User: The surface this minibinder covers on bacterial riboflavin synthase includes a largely hydrophobic helix face and a neighboring stretch of short helix, loop and strand.

The target sequence is MQGHVDGVGEVVRVEREGDHVLLDVRLPRVVRDVTVLHGSIAMGGVSLTVNAMPEPDVAQVALIPYTWEVTNLRDLTPGDGVNLEGDMLGKFVVEYLERTGRGGPRPGE

The starting binder is GPIKLFESPLIKHELTEDNNIITTLKPDPDDPDDYLKKDEVLYKPFADRKIAEEYMDSLLKKIEKYLQ

A model of the two together, with the target as the first chain:
């Protein structure tokens, strides 16, 4: 299985909170549509869990020291782009609904 | 109380007692050209019950507009 980049997000906040780093990323529509609280999202090729959604189009992940130390995510600062891949379960569900003609384009944002 | 089961003609989401979210995509009985030949089942386990419940709620809200 090859990794897929669904879009590029924009880092909007990087903040240390206790032993974790909180990384907030604004999501392009195709990723946003399949992103849910506590679901999965890949950022920079790193599979992470959505810790919070501070805005409907912003996902926050919480990075523990090991993940921070061994990935390039530690170099991100606000304004940087980051490659995103949306939740596989979410993509499967949305694609199925759209294929059957019942999902259609997502209304609004 | 927390939603433990959602079911429609095309999709089912169940939050189990052991904190799994089981999503079942079902063939459309009214579409003979549906490539889905049988149920497709996806599992997402959680260790924490409250986290699983929040995921379920968020998931259902995200897809409600697709289930007209």
């Amino acid at each position: 299985m090859q990794g897929h980049v669904d879009g590029v997000g924009e880092v909007v906040r990087v903040e240390r909170e206790g032993d974790h780093v909180l990384l907030d990323v604004r999501l392009p529509r195709v990723v946003r549509d399949v992103t849910v609280l506590h679901g999965s999202i890949a950022m920079g090729g790193v599979s992470l869990t959505v810790n919070a959604m501070p805005e409907p189009d912003v996902a926050q992940v919480a990075l523990i020291p090991y993940t921070w130390e061994v990935t390039n995510l530690r170099d991100l600062t606000p304004g940087d782009g980051v490659n995103l891949e949306g939740d596989m379960l979410g993509k499967f569900v949305v694609e199925y609904l759209e294929r059957t003609g019942r999902g259609g384009p997502r209304p609004g944002e | 109380g927390p939603i433990k089961l959602f079911e429609s003609p095309l999709i089912k989401h169940e939050l189990t007692e052991d904190n799994n979210i089981i999503t079942t995509l079902k063939p459309d009985p009214d579409d003979p050209d549906d490539y889905l030949k049988k149920d497709e089942v996806l599992y997402k386990p959680f260790a924490d019950r409250k986290i699983a419940e929040e995921y379920m709620d968020s998931l259902l809200k995200k897809i409600e507009k697709y289930l007209q």

How are mutations compared?

Advisor: Each variant is set against the reference, the best design so far. All structures, and all verdicts on whether binding strengthens, weakens or holds, are computed rather than measured.

User: What does I11Y do?

Advisor: It is predicted to be deleterious. The binder's Ile11 sits on a strand and rests against target Val93. With tyrosine, the model cannot place the binder reliably, perhaps because the ring is too bulky here.

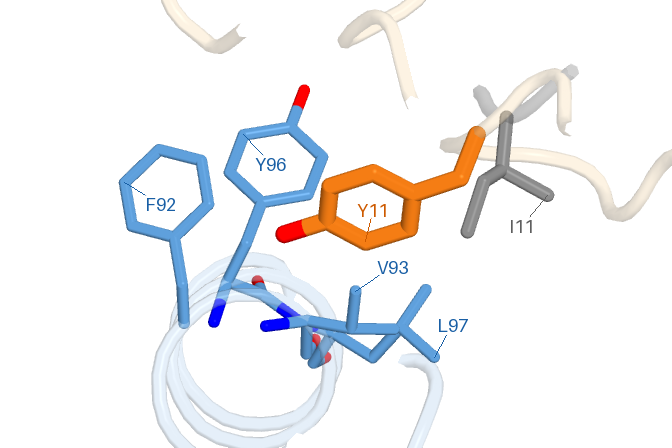
I11Y, laid onto the earlier design's pose near target Val93 and Tyr96, with the old side chain gray, the new one orange and target residues blue. Dashes in these pictures mark polar contacts in a single prediction; a bond that most other predictions lack is treated as absent in the text.

User: And K26E?

Advisor: The calculation disfavors it. Lys26, in a binder loop, hydrogen-bonds to target Tyr96 through its backbone. Glutamate has the same backbone, so that contact does not explain why the variant's pose becomes uncertain.

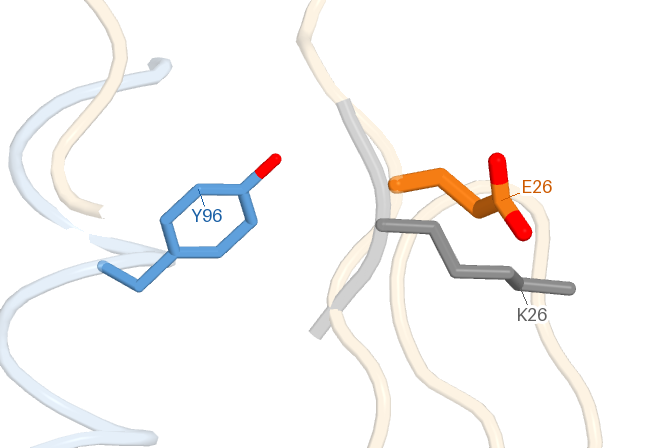
K26E beside target Tyr96.

User: What about K44Y?

Advisor: This is predicted to be deleterious. From a binder strand, Lys44 hydrogen-bonds to target Ser40. Tyrosine yields no dependable complex, possibly because a rigid ring fits poorly where a flexible chain lay.

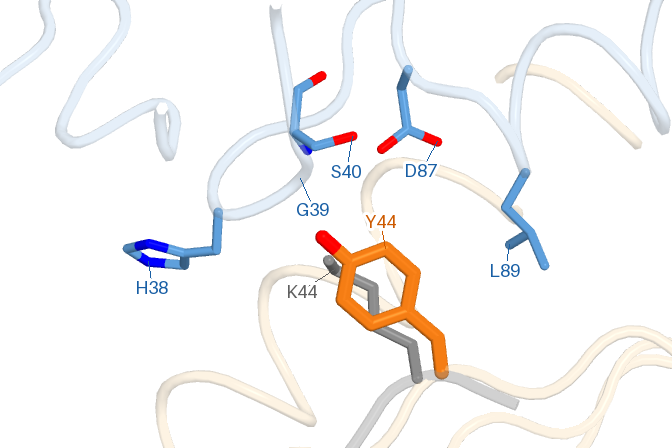
K44Y near target His38, Gly39 and Ser40.

User: How does D34K fare?

Advisor: It is predicted to be neutral, so the reference stays. The binder's loop residue Asp34 hydrogen-bonds to and leans on target Tyr96, and forms a salt bridge with Arg99. Lysine makes no lasting contact, while binder Ile63 picks up target Leu97. The aspartate's interactions appear dispensable.

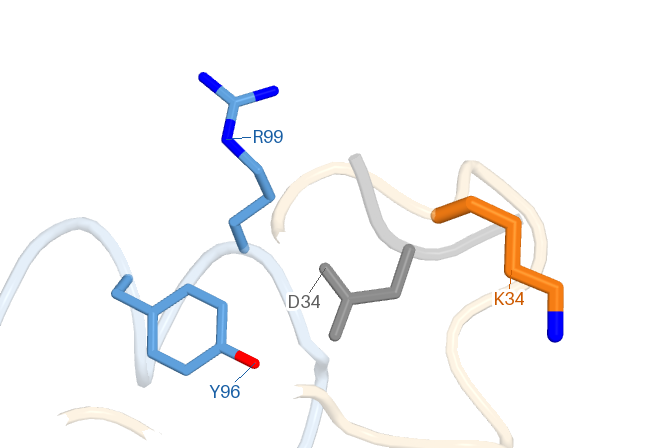
D34K with target Tyr96 and Arg99.

User: And L42V?

Advisor: The calculation finds little difference, and it is not adopted. Binder Leu42, on a strand, touches target Leu89 and Phe92. The shorter valine keeps only Leu89, but binder Thr23 and Tyr55 now reach that leucine too, which may compensate.

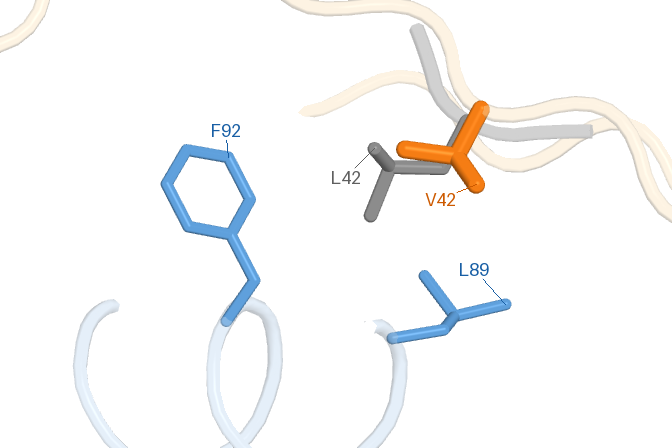
L42V against target Leu89 and Phe92.

User: What happens with K62E+K65M?

Advisor: The pair is disfavored by the calculation. In the binder's helix, Lys62 hydrogen-bonds to the backbone of target Arg32 and Thr35, and Lys65 touches Pro107. The variant has no trustworthy pose. Glutamate cannot donate those bonds and would sit near target Asp33, though either mutation could be responsible.

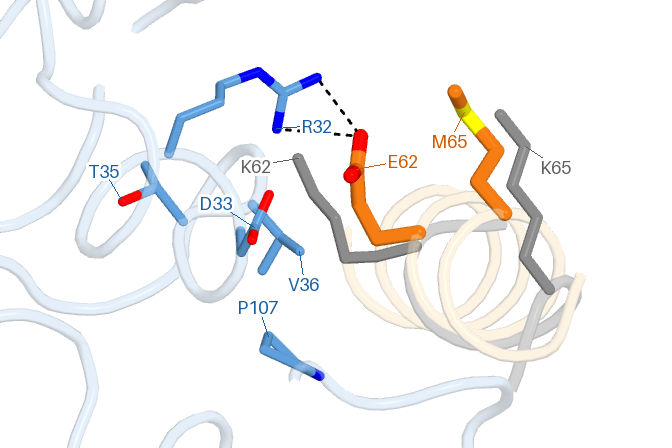
K62E+K65M near target Arg32, Asp33, Thr35 and Pro107.

User: How about L25E+L36E?

Advisor: Together they are predicted to be deleterious. Binder Leu25, on a strand, nestles against target Phe92, Val93 and Tyr96, and Leu36, in a loop, also meets Tyr96. No convincing complex emerges, plausibly because burying carboxylates against this oily face is costly.

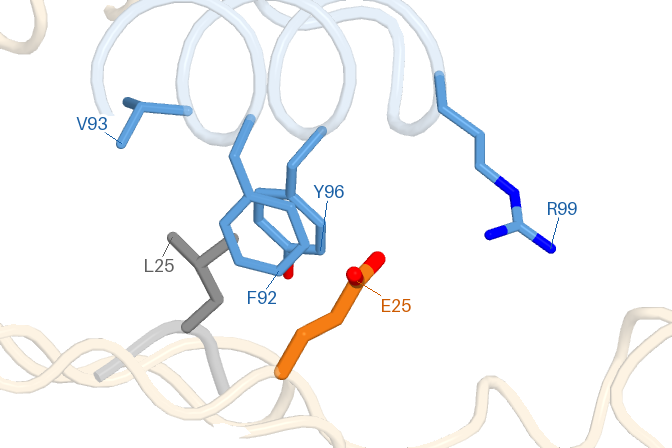
L25E beside target Phe92, Val93 and Tyr96.

User: And K44P+L59I?

Advisor: The calculation disfavors this variant. Proline cannot make Lys44's bond to target Ser40 and may distort the binder's strand, while helix residue Leu59 only grazes target Val36 and Leu89. The pose is uncertain, and the two effects cannot be separated.

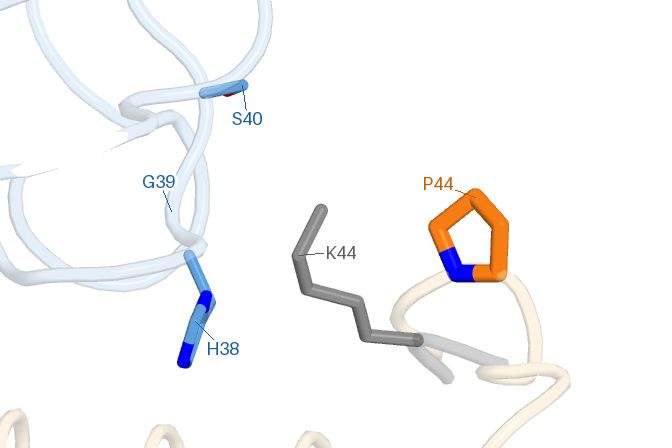
K44P near target His38, Gly39 and Ser40.

User: What does Y55L do?

Advisor: It is predicted to be strongly deleterious. Tyr55, in the binder's helix, lies across target Val36, His38 and Gly39. Leucine leaves the binder without a reliable placement, suggesting that this shallow patch needs a broad, flat ring.

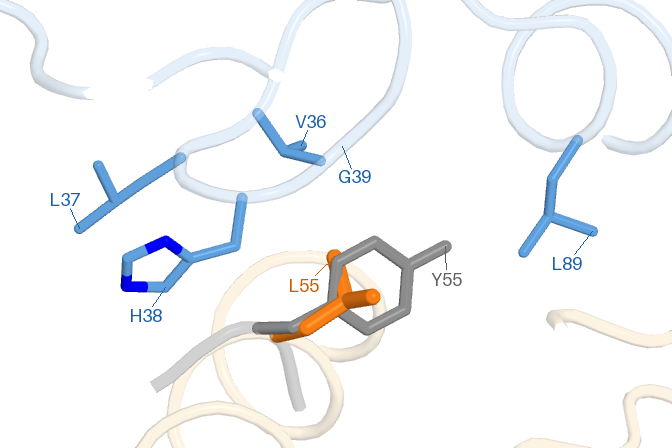
Y55L with target Val36, His38 and Gly39.

User: What about K26E+L42N?

Advisor: This is disfavored by the calculation, with no well-defined pose. Asparagine puts a polar amide where binder Leu42 meets target Leu89 and Phe92. That seems a poor match, but K26E is already disfavored alone, so L42N's share is unknown.

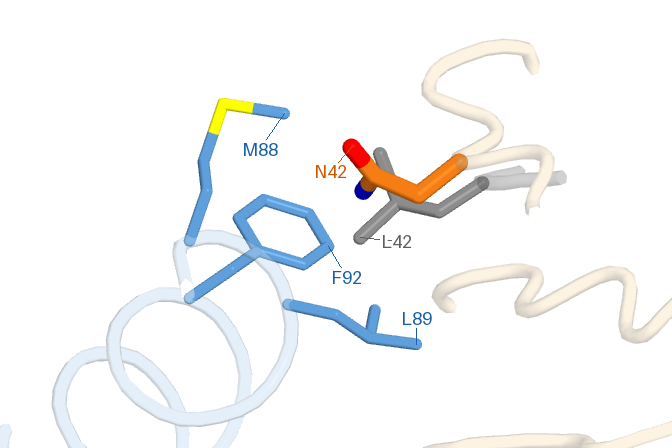
L42N near target Met88, Leu89 and Phe92.

User: And D34A+L67E?

Advisor: The prediction is deleterious, and the binder's position is uncertain. Alanine cannot make Asp34's polar contacts with target Tyr96 and Arg99, and glutamate adds charge where the binder's helix brushes target Leu97. Since D34K is neutral, L67E is the likelier cause, though it is not tested alone.

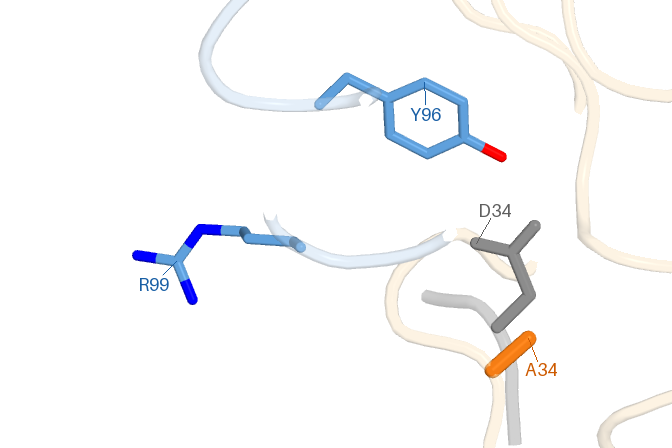
D34A beside target Tyr96 and Arg99.

User: How does Y35P fare?

Advisor: It is strongly favored by the calculation and becomes the reference. Proline touches target Arg99, as tyrosine does, from this binder loop. Elsewhere, binder Lys62 gains a hydrogen bond to the backbone of target Asp33 and binder Ile63 meets target Leu97, while binder Ile11 and Tyr66 lose target Val93 and Gly103, respectively. Proline may stiffen the loop in a useful shape, but the contacts alone hardly explain so large a gain.

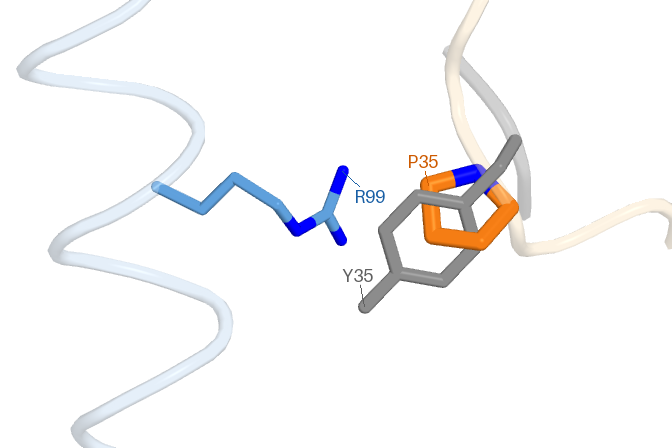
Y35P next to target Arg99.

User: What about E40D?

Advisor: It is predicted to be strongly deleterious relative to the Y35P reference. The binder's strand residue 40 touches target Phe92 either way, and binder Leu59 even gains target Leu89, so the contacts do not account for the drop. Glutamate's extra methylene may cover the ring better while holding the charge farther away.

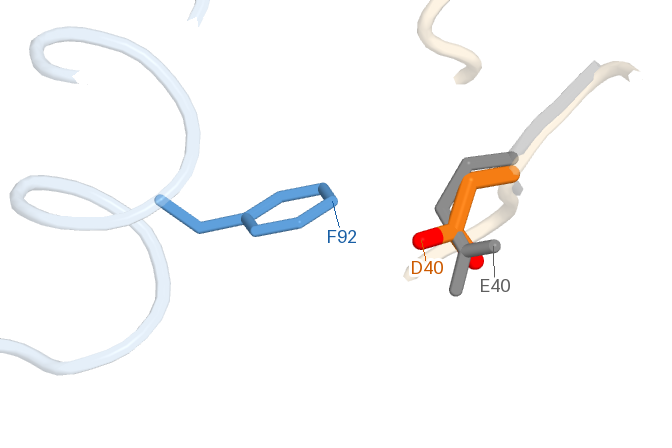
E40D against target Phe92.

User: And D34S+I51K?

Advisor: The pair is predicted to be beneficial, and both mutations join the reference. Ser34 gives up the salt bridge with target Arg99 and only skims Tyr96. Lys51, in the binder's helix, touches target His38 just as isoleucine does. Binder Leu10 and Pro35 gain target Leu97 and Tyr96, respectively, suggesting a snugger fit along the target helix. Neither mutation can be credited alone.

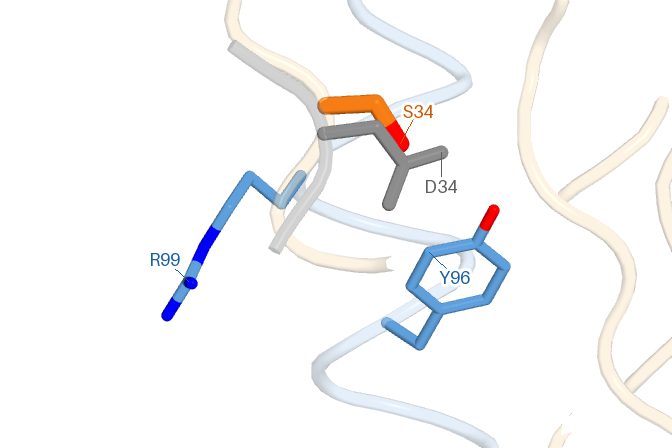
D34S with target Tyr96 and Arg99.

User: What happens with L25V+E40T?

Advisor: The calculation disfavors it. Binder Val25 keeps target Phe92 and Tyr96 but no longer reaches Val93, which binder Ile11 picks up. Thr40 still touches Phe92, and binder Lys65 comes close to the like-charged target Arg29. Shorter side chains may cover the helix less well, although the individual effects are unresolved.

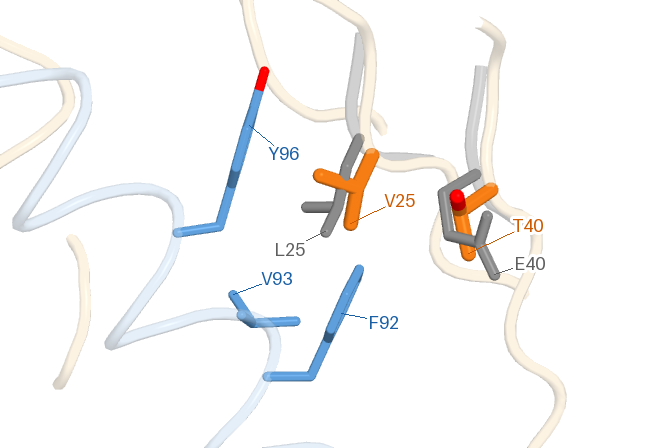
L25V+E40T against target Phe92, Val93 and Tyr96.

User: How about K44R+K51I?

Advisor: It is predicted to be deleterious. In this reference, binder Lys44 only brushes target His38, Gly39, Ser40 and Leu89, and arginine adds just a glancing contact with Asp87. Restored Ile51 still meets His38, but binder Phe46 loses it. Because residue 44 also changes, this does not establish that Lys51 drives the earlier gain.

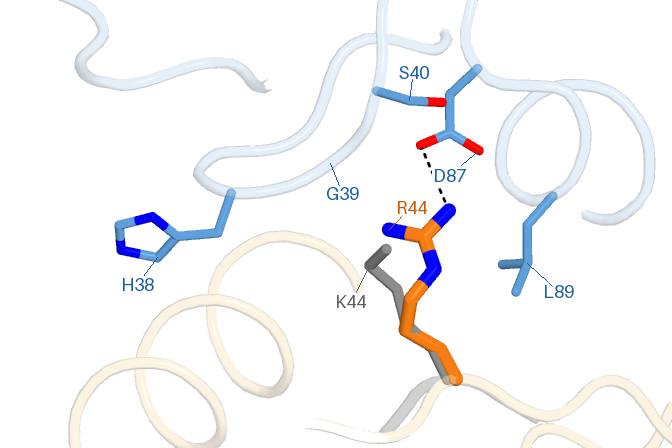
K44R near target His38, Gly39, Ser40, Asp87 and Leu89.

User: And L42M+K62V?

Advisor: This variant is disfavored by the calculation. Met42 preserves the contacts with target Leu89 and Phe92. Val62, however, loses lysine's hydrogen bonds to the backbone of target Arg32, Asp33 and Thr35 and makes only faint contact, while binder Ile63 loses target Val93. The missing amine is the likelier cause, though it is not isolated.

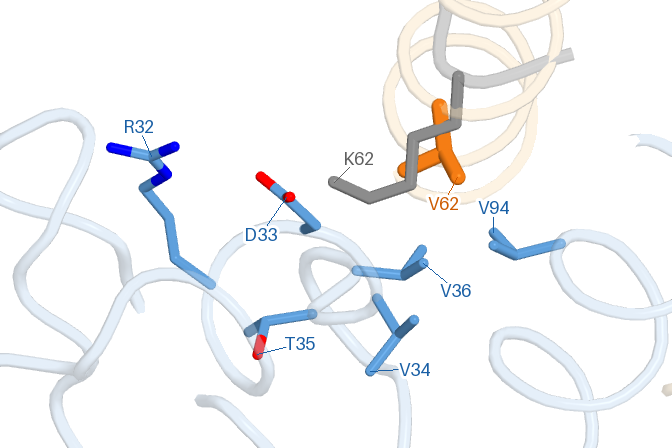
K62V near target Arg32, Asp33, Thr35 and Val36.

User: What does Y66R do?

Advisor: It is predicted to be beneficial and is carried forward. Tyr66, in the binder's helix, rests on target Val94, Leu97, Glu98 and Pro107. Arginine lets go of Pro107, keeps the others and adds salt bridges with target Asp33 and Glu98. Its long chain seems to preserve the packing while delivering positive charge to an acidic edge.

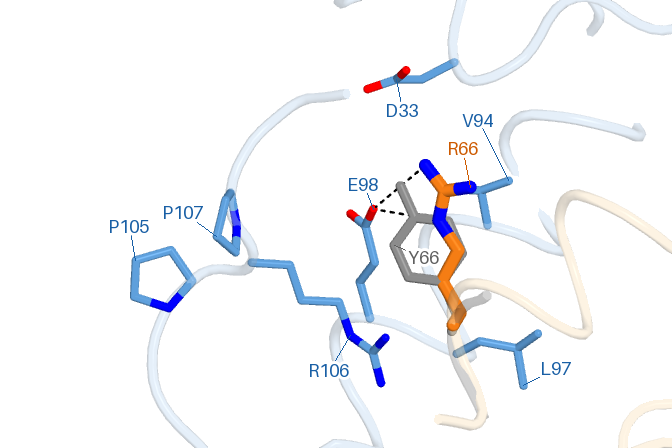
Y66R with target Asp33, Val94, Leu97 and Glu98.

User: Which design is best overall?

Advisor: The one carrying D34S+Y35P+I51K+Y66R. The calculation strongly favors it over the start and models its interface with confidence.

Its sequence is GPIKLFESPLIKHELTEDNNIITTLKPDPDDPDSPLKKDEVLYKPFADRKKAEEYMDSLLKKIEKRLQ

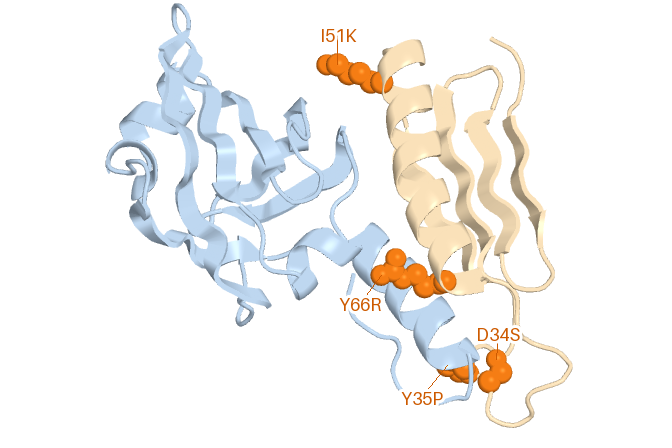
The final complex, with the target pale blue, the binder pale orange and side chains that differ from the start as orange spheres.

User: What does this target want from a binder?

Advisor: The predictions favor hydrophobic cover for the target helix bearing Leu89, Phe92, Val93, Tyr96 and Leu97, supplied by binder Leu10, Leu25, Leu36, Leu42 and Ile63. Valine is tolerated at 42, while glutamate at 40 does much better than aspartate against Phe92.

On the neighboring patch, they favor tyrosine at binder position 55, over target Val36, His38 and Gly39, with binder Glu54 and Ser58 hydrogen-bonding to target His38 and the Leu37 backbone. Positive side chains suit positions 62 and 66: lysine to reach the target backbone at Arg32, Asp33 and Thr35, and arginine to pair with Asp33 and Glu98.

In the binder loop beside target Tyr96, proline is favored at 35 and the salt bridge from 34 appears unnecessary. Ser34 and Lys51 are supported only as a pair.

The predictions argue against tyrosine at binder positions 11 or 44, glutamate at 26, aspartate at 40 and leucine at 55. Less certainly, since the evidence comes from paired mutations, they also discourage replacing Lys62 or putting acidic groups in place of the leucines that face the target helix.